# Fitting a minibinder to a DUF86 protein

The surface this binder covers is mostly helical, a strip of hydrophobic side chains bordered by glutamates, an arginine and a short loop. It belongs to the target, a DUF86 domain-containing protein from Candidatus Marsarchaeota group 2.

Target sequence: MSEEEFWSCYSEIEEAAHSSFEEFASSDKLLDKALEGIRGCLRVTEGEAKRLAERMGLDVNGNIIELSWVLAKARVISPKLLDDLEDVYAISQKGADRLTVYSALIRSMEVIEALWSSVRSQLNEPTHR

Starting binder, 63 residues: MSEERRKRLIKLALKNLRNLVRAGFSAEQIAEIAKKSGYSQEKIPENFPDPEELYEYLKNMED

This is the structural model for those sequences.
């Protein structure tokens, strides 16, 4: 369910990343596909991060950035991801010029997948209750 | 992330930089973008600290 939705949004980013720069720069549809893909991945991951934080008795208020801080303090994710995640989040919320978005697509995919994988790995671990 | 997917993403990142070469960006612009975009930063900048070497690699890269 959430995994299918995540990979669907992820594939939208990947499709945009396969375009040439000229195609990307001249197509509102490709730009929208990239940004909506990033937003979708972050939204689904935020939902899973909230579930994990709740199960661990941690603070569940906040956006994906604040949740990621909470999870980094709990050693669920590497704090090295946080600076890059802030950049990805800023692009998803405010956009950026087309060169900046295009140049960041693959790094965004890498950061998003790393966060998703860390959260999902913890959610799939057996609990001791 | 699997090692296979990481290799795929690095290859795609290099193809995107080559697309910037084909779009007419300079070696200096390409090097700065590669640095800022953070394509597993240790891998691309470490392998090509000289912008002209990166530019030539991208120009000659096969599909």
């Amino acid at each position: 369910m959430s995994e299918e939705e995540f990979w669907s949004c992820y594939s939208e980013i990947e499709e945009a990343a396969h375009s040439s720069f000229e195609e990307f720069a001249s197509s509102d549809k490709l730009l929208d596909k990239a940004l909506e893909g990033i937003r979708g991945c972050l939204r689904v991951t935020e939902g899973e991060a909230k579930r994990l934080a709740e199960r661990m008795g941690l603070d569940v208020n906040g956006n994906i950035i604040e949740l990621s801080w909470v999870l980094a303090k709990a050693r669920v994710i590497s704090p090295k991801l946080l600076d890059d995640l802030e950049d990805v989040y800023a692009i998803s919320q405010k956009g950026a010029d087309r060169l900046t978005v295009y140049s960041a697509l693959i790094r965004s995919m890498e950061v998003i997948e790393a966060l998703w994988s860390s959260v999902r790995s913890q959610l799939n671990e057996p609990t001791h209750r | 992330m699997s090692e296979e997917r990481r290799k795929r993403l690095i290859k795609l990142a290099l193809k995107n930089l080559r697309n910037l070469v084909r779009a007419g960006f300079s070696a200096e612009q390409i090097a700065e973008i590669a640095k800022k975009s953070g394509y597993s930063q240790e891998k691309i900048p470490e392998n090509f600290p000289d912008p002209e070497e990166l530019y030539e690699y991208l120009k000659n890269m096969e599909d």

All structures and binding outcomes here are computed, not measured. Each mutant is built from and compared with the template, the best design so far. Mutations always refer to the binder.

## The first helix and its neighbors

Problem: What does M1K+L9V+G38E do, changing the N-terminus, helix 1 and a loop?

Solution: Predicted binding is reduced. Lys1 loses methionine's packing against target Glu110 and Glu113, and the shorter Val9 reaches target Met109 but no longer Ile106. The backbone hydrogen bond from position 38 moves from target Arg107 to Glu110. Thinner packing is a plausible cause.

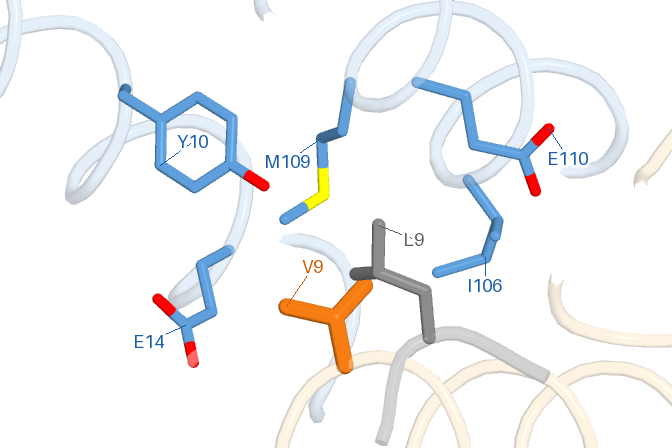
L9V, with the old side chain gray, the new one orange, and target residues including Ile106 and Met109 blue. Only one of the repeated predictions is pictured each time, with dashes for its possible hydrogen bonds; some don't hold up in repeat predictions, and the text doesn't count them.

Problem: How does L12F+S40Y fare, with aromatic rings in helices 1 and 3?

Solution: It is predicted to impair binding severely, leaving no reliable pose. Binder Leu12 fits among target Ala17, His18 and Ile106, where phenylalanine may be too bulky. Replacing binder Ser40, which hydrogen-bonds to target Glu110, could also contribute.

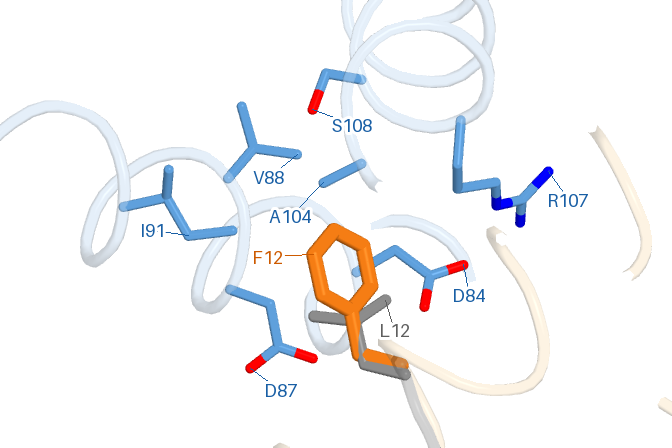
L12F, with the template overlaid on the new pose, near target Val88, Ile91 and Arg107.

Problem: What if R5V+F25R removes an arginine from helix 1 and adds one to the following loop?

Solution: Predicted binding falls sharply, and the binder's placement is uncertain. Valine cannot reproduce Arg5's salt bridge to target Glu113, while Arg25 puts a charge where phenylalanine covers target Phe21 and Leu99.

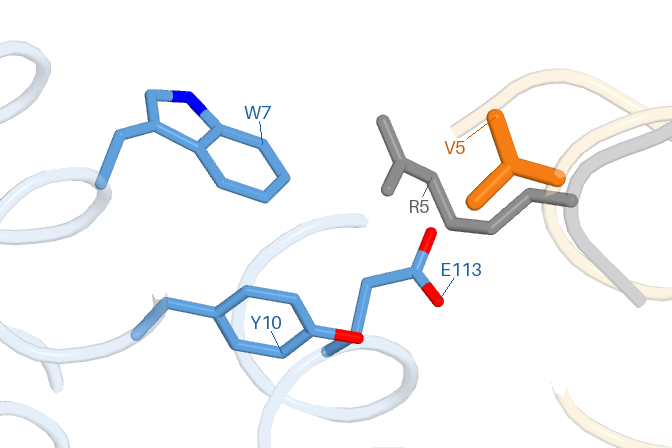
R5V beside target Trp7, Tyr10 and Glu113.

Problem: What follows from L9E+L20E+I33Y, in helices 1 and 2?

Solution: This mutant is expected to hurt binding badly, and no clear pose emerges. In the template, Leu9 meets target Ile106 and Met109, Leu20 meets Phe21, Leu99 and Tyr102, and Ile33 meets Leu99. Burying two carboxylates on this greasy surface is probably costly.

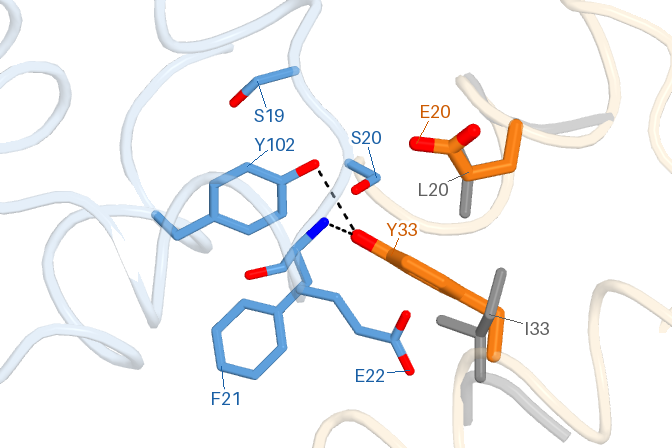
L20E+I33Y, with the template overlaid on the new pose, near target Phe21 and Tyr102.

Problem: How about R8H+N16V, both on helix 1?

Solution: Predicted binding is improved, and this mutant becomes the template. His8 replaces a salt bridge to target Glu14 with a hydrogen bond. Val16 gives up a hydrogen bond to the target's Ala17 backbone but rests against Ile106 as well as Tyr102. A nonpolar residue seems to suit those neighbors, though neither mutation is tested alone.

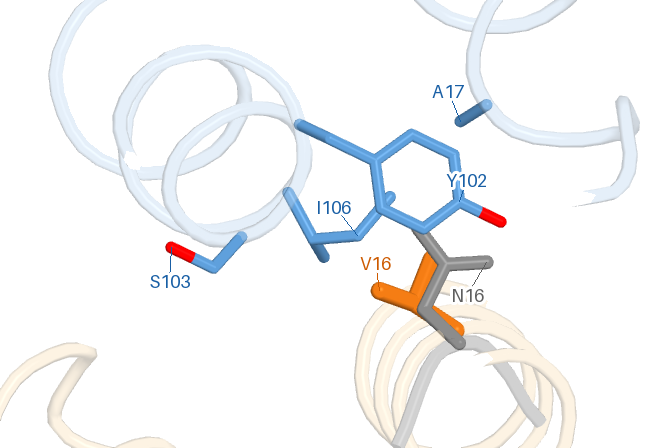
N16V among target Ala17, Tyr102 and Ile106.

## The loops and the rim

Problem: What does S37N+S40A do around the start of helix 3?

Solution: The pair is predicted to strengthen binding and is carried forward. Where serine only grazes the target, Asn37 settles against Ala104. Binder Tyr39 gains hydrogen bonds to the backbone of target Ser103 and Arg107, suggesting a better seated segment. Position 40 makes no lasting contact just before or after this change.

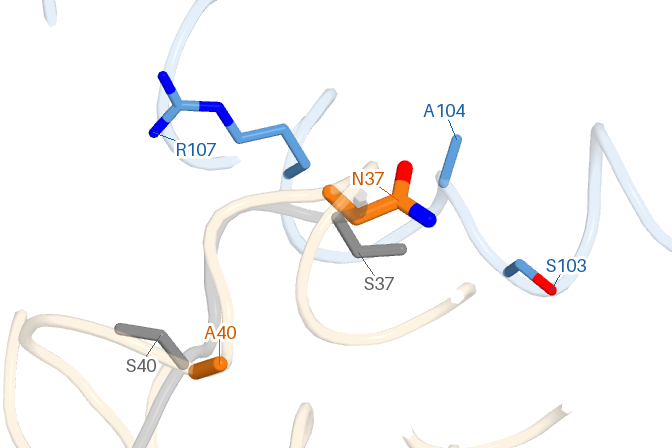
S37N+S40A near target Ser103, Ala104 and Arg107.

Problem: What happens with larger residues at the N-terminus and in a loop, M1Y+F25W?

Solution: Predicted binding is greatly reduced. Tyr1 still lies against target Glu110 and Glu113, adding a hydrogen bond to the former, and Trp25 still covers target Phe21 and Leu99. The contacts do not explain the loss.

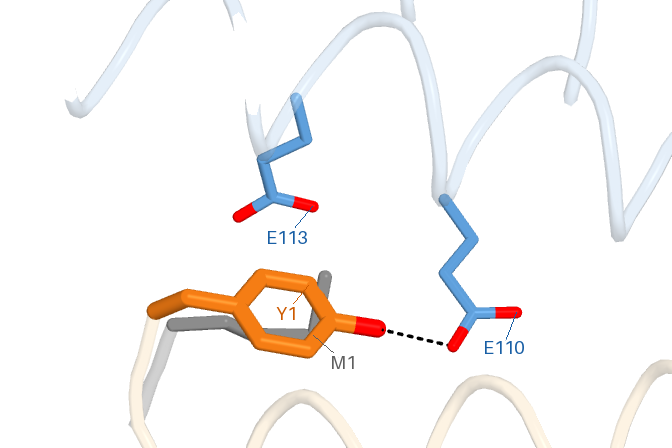
M1Y beside target Glu110 and Glu113.

Problem: How does R6M+Q41M fare, placing methionines in helices 1 and 3?

Solution: Predicted binding is essentially unchanged, so the template stays. Neither original residue holds the target, whereas Met6 brushes its Glu110 and Met41 its Ser103 and Ile106. Binder Ala40 gains a backbone hydrogen bond to Glu110, perhaps offset by binder Tyr39 losing its hydrogen bonds and its packing against Ile106.

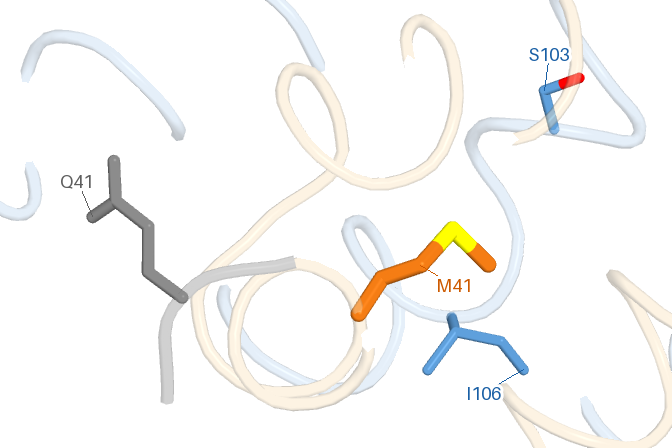
Q41M, with the template overlaid on the new pose, near target Ser103 and Ile106.

Problem: What of A23T+N37D, late in helix 1 and in the loop before helix 3?

Solution: It is predicted to weaken binding markedly. Thr23 keeps alanine's contact with target Phe21, but Asp37 leaves target Ala104 and only skims Arg107. Binder Tyr39 loses its hydrogen bonds, and binder Lys43 its salt bridge to target Glu110, so this whole segment may be unsettled.

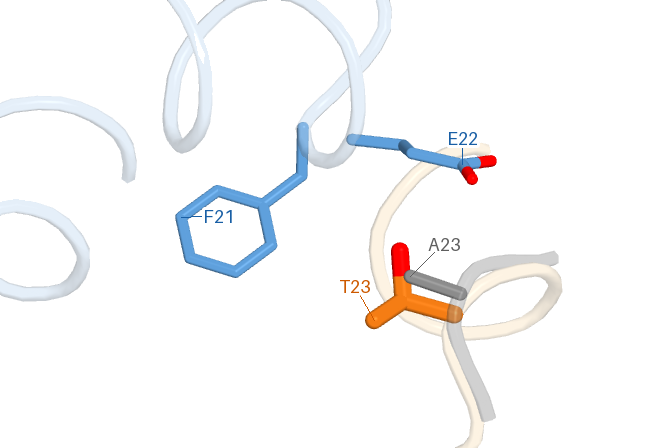
A23T beside target Phe21 and Glu22.

## The middle of the interface

Problem: What does H8R+V16S+N37S do, restoring two starting residues and putting serine midway along helix 1?

Solution: It is expected to hurt binding. Arg8 regains the salt bridge to target Glu14, and Ser37 hydrogen-bonds to target Ser103 and Arg107 as binder Tyr39 lets go of them. The small, polar Ser16 hardly reaches target Tyr102 and Ile106, which valine covers.

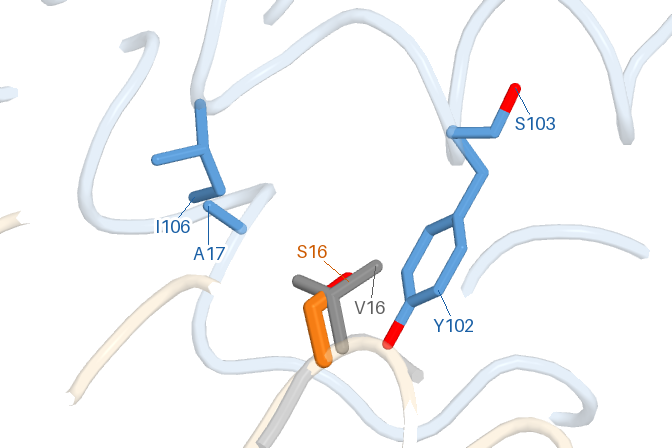
V16S among target Ala17, Tyr102 and Ile106.

Problem: And V16S+N37S, with binder His8 left in place?

Solution: Predicted binding is again reduced, so the loss does not require H8R. Ser16 gives up valine's close packing, Ser37 leaves target Ala104, and binder Tyr39 loses its hydrogen bonds to the target backbone. Either serine could be responsible.

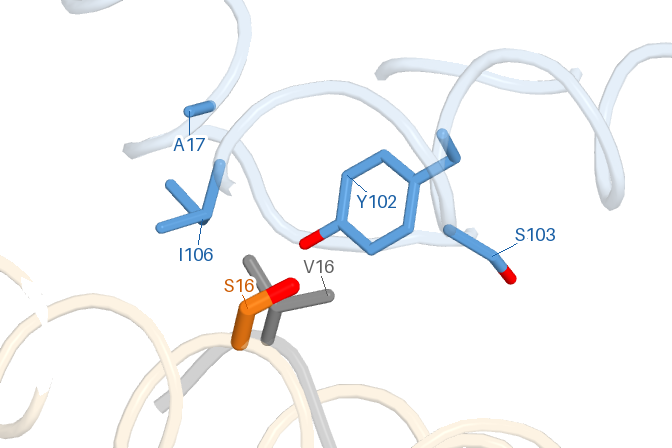
V16S near target Tyr102, Ser103 and Ile106.

Problem: How does L12F+N19I+N37I fare, making helix 1 and a loop more hydrophobic?

Solution: Predicted binding drops steeply, without a trustworthy pose. Isoleucine cannot make the hydrogen bonds that link binder Asn19 to target Tyr102 and the Ser19 backbone. L12F has now appeared in two large predicted losses, which is suggestive but does not isolate it.

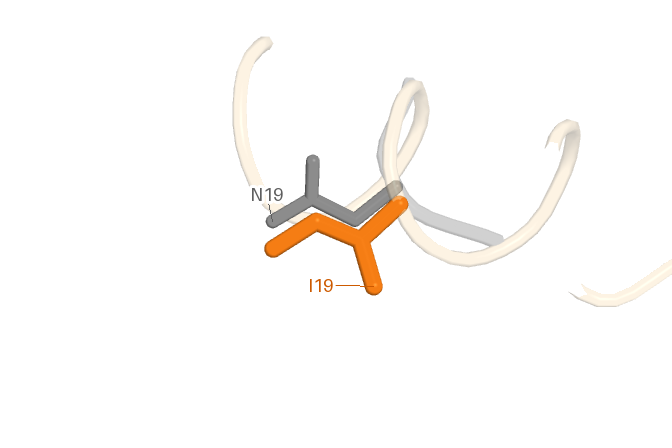
N19I, with the template overlaid on the new pose.

Problem: What comes of H8R+V16P+I33L, across helices 1 and 2?

Solution: The mutant is predicted to impair binding greatly and cannot be placed reliably. Proline lacks the amide hydrogen a helix needs, so Pro16 may distort the stretch facing target Tyr102 and Ile106. Binder Ile33 is only marginally in contact, and Arg8 permits a pose in earlier designs.

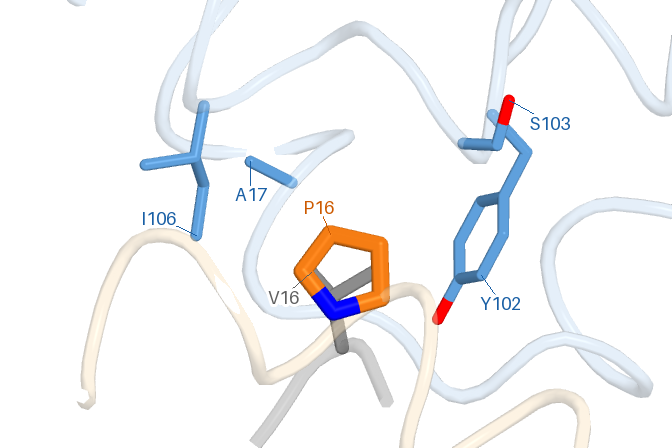
V16P beside target Ala17, Tyr102 and Ile106.

## Along the target's hydrophobic strip

Problem: What is the effect of two loop mutations, F25I+N37Y?

Solution: Predicted binding stays about level, and the template is retained. Ile25 keeps target Leu99 but loses Phe21, while Tyr37 spreads beyond target Ala104 onto Ser103 and Arg107. Gain and loss may cancel.

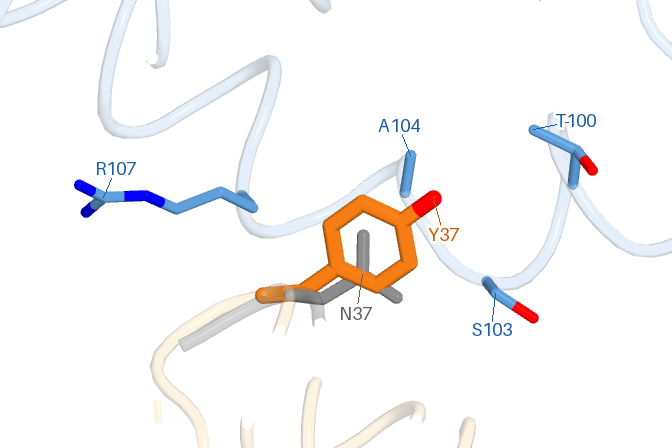
N37Y near target Ser103, Ala104 and Arg107.

Problem: What about R6M+Y39E+Q41M, the earlier methionines plus a glutamate in helix 3?

Solution: This combination is predicted to improve binding and becomes the template. Met41 takes over Tyr39's packing against target Ile106, and the backbones of binder Glu39 and Ala40 hydrogen-bond to target Glu110, which Met6 merely grazes. Since the methionines alone are neutral, Y39E makes the difference in their company. Removing the ring may let helix 3 reseat, outweighing the like charges of Glu39 and Glu110 and the loss of binder Lys43's salt bridge.

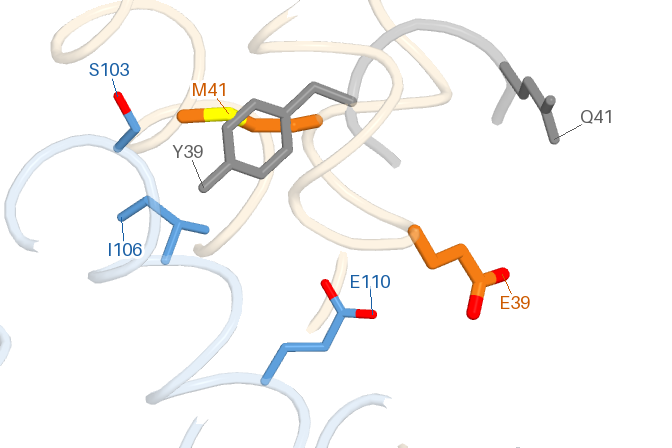
Y39E+Q41M, with the previous template overlaid on the new pose, near target Ser103, Ile106 and Glu110.

Problem: How does L9M+L20F+A23M fare, exchanging nonpolar residues along helix 1?

Solution: Predicted binding is much reduced, with no dependable pose. In the template, Leu9 sits against target Ile106, Met109 and Glu110, while Leu20 and Ala23 share target Phe21. Longer or bulkier side chains may overcrowd this face.

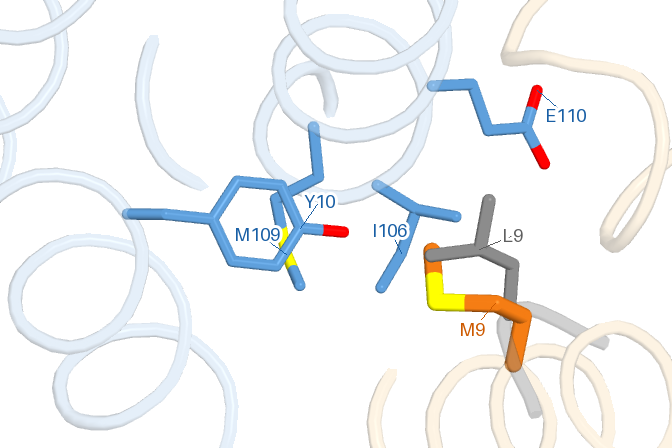
L9M among target Tyr10, Ile106, Met109 and Glu110.

## The whole interface

The best design carries R6M+R8H+N16V+S37N+Y39E+S40A+Q41M. Its interface is confidently modelled, and its predicted binding is far better than the starting binder's.

Final sequence: MSEERMKHLIKLALKVLRNLVRAGFSAEQIAEIAKKNGEAMEKIPENFPDPEELYEYLKNMED

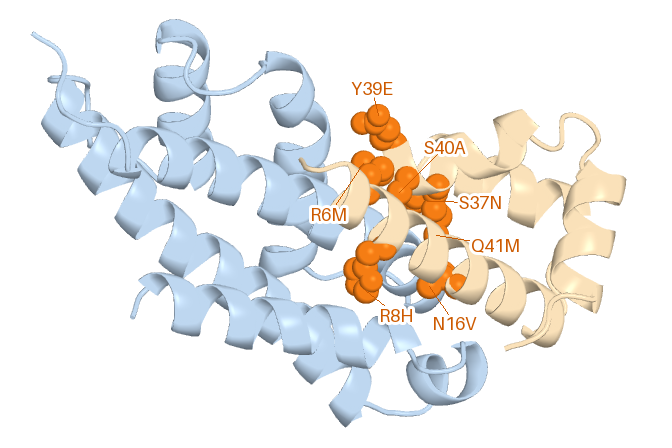
The final complex, target pale blue and binder pale orange, with side chains that differ from the start as orange spheres.

The predictions favor a first helix with modestly sized nonpolar residues: Leu9, Leu12, Ala13 and Val16 around target Ile106, then Leu20 and Ala23, joined by loop residue Phe25, around target Phe21. Polar binder residues line this core, with Arg5 pairing with target Glu113, His8 with Glu14, and Asn19 with Ser19 and Tyr102. They also favor binder Met1 against target Glu110 and Glu113, Asn37 beside target Ser103, and a third helix that offers Met41 to Ile106 and its backbone to Glu110.

Judging from mutations made in combination, the predictions disfavor charge or extra bulk on the hydrophobic face, serine or proline at binder position 16, and nonpolar replacements for binder Arg5 and Asn19.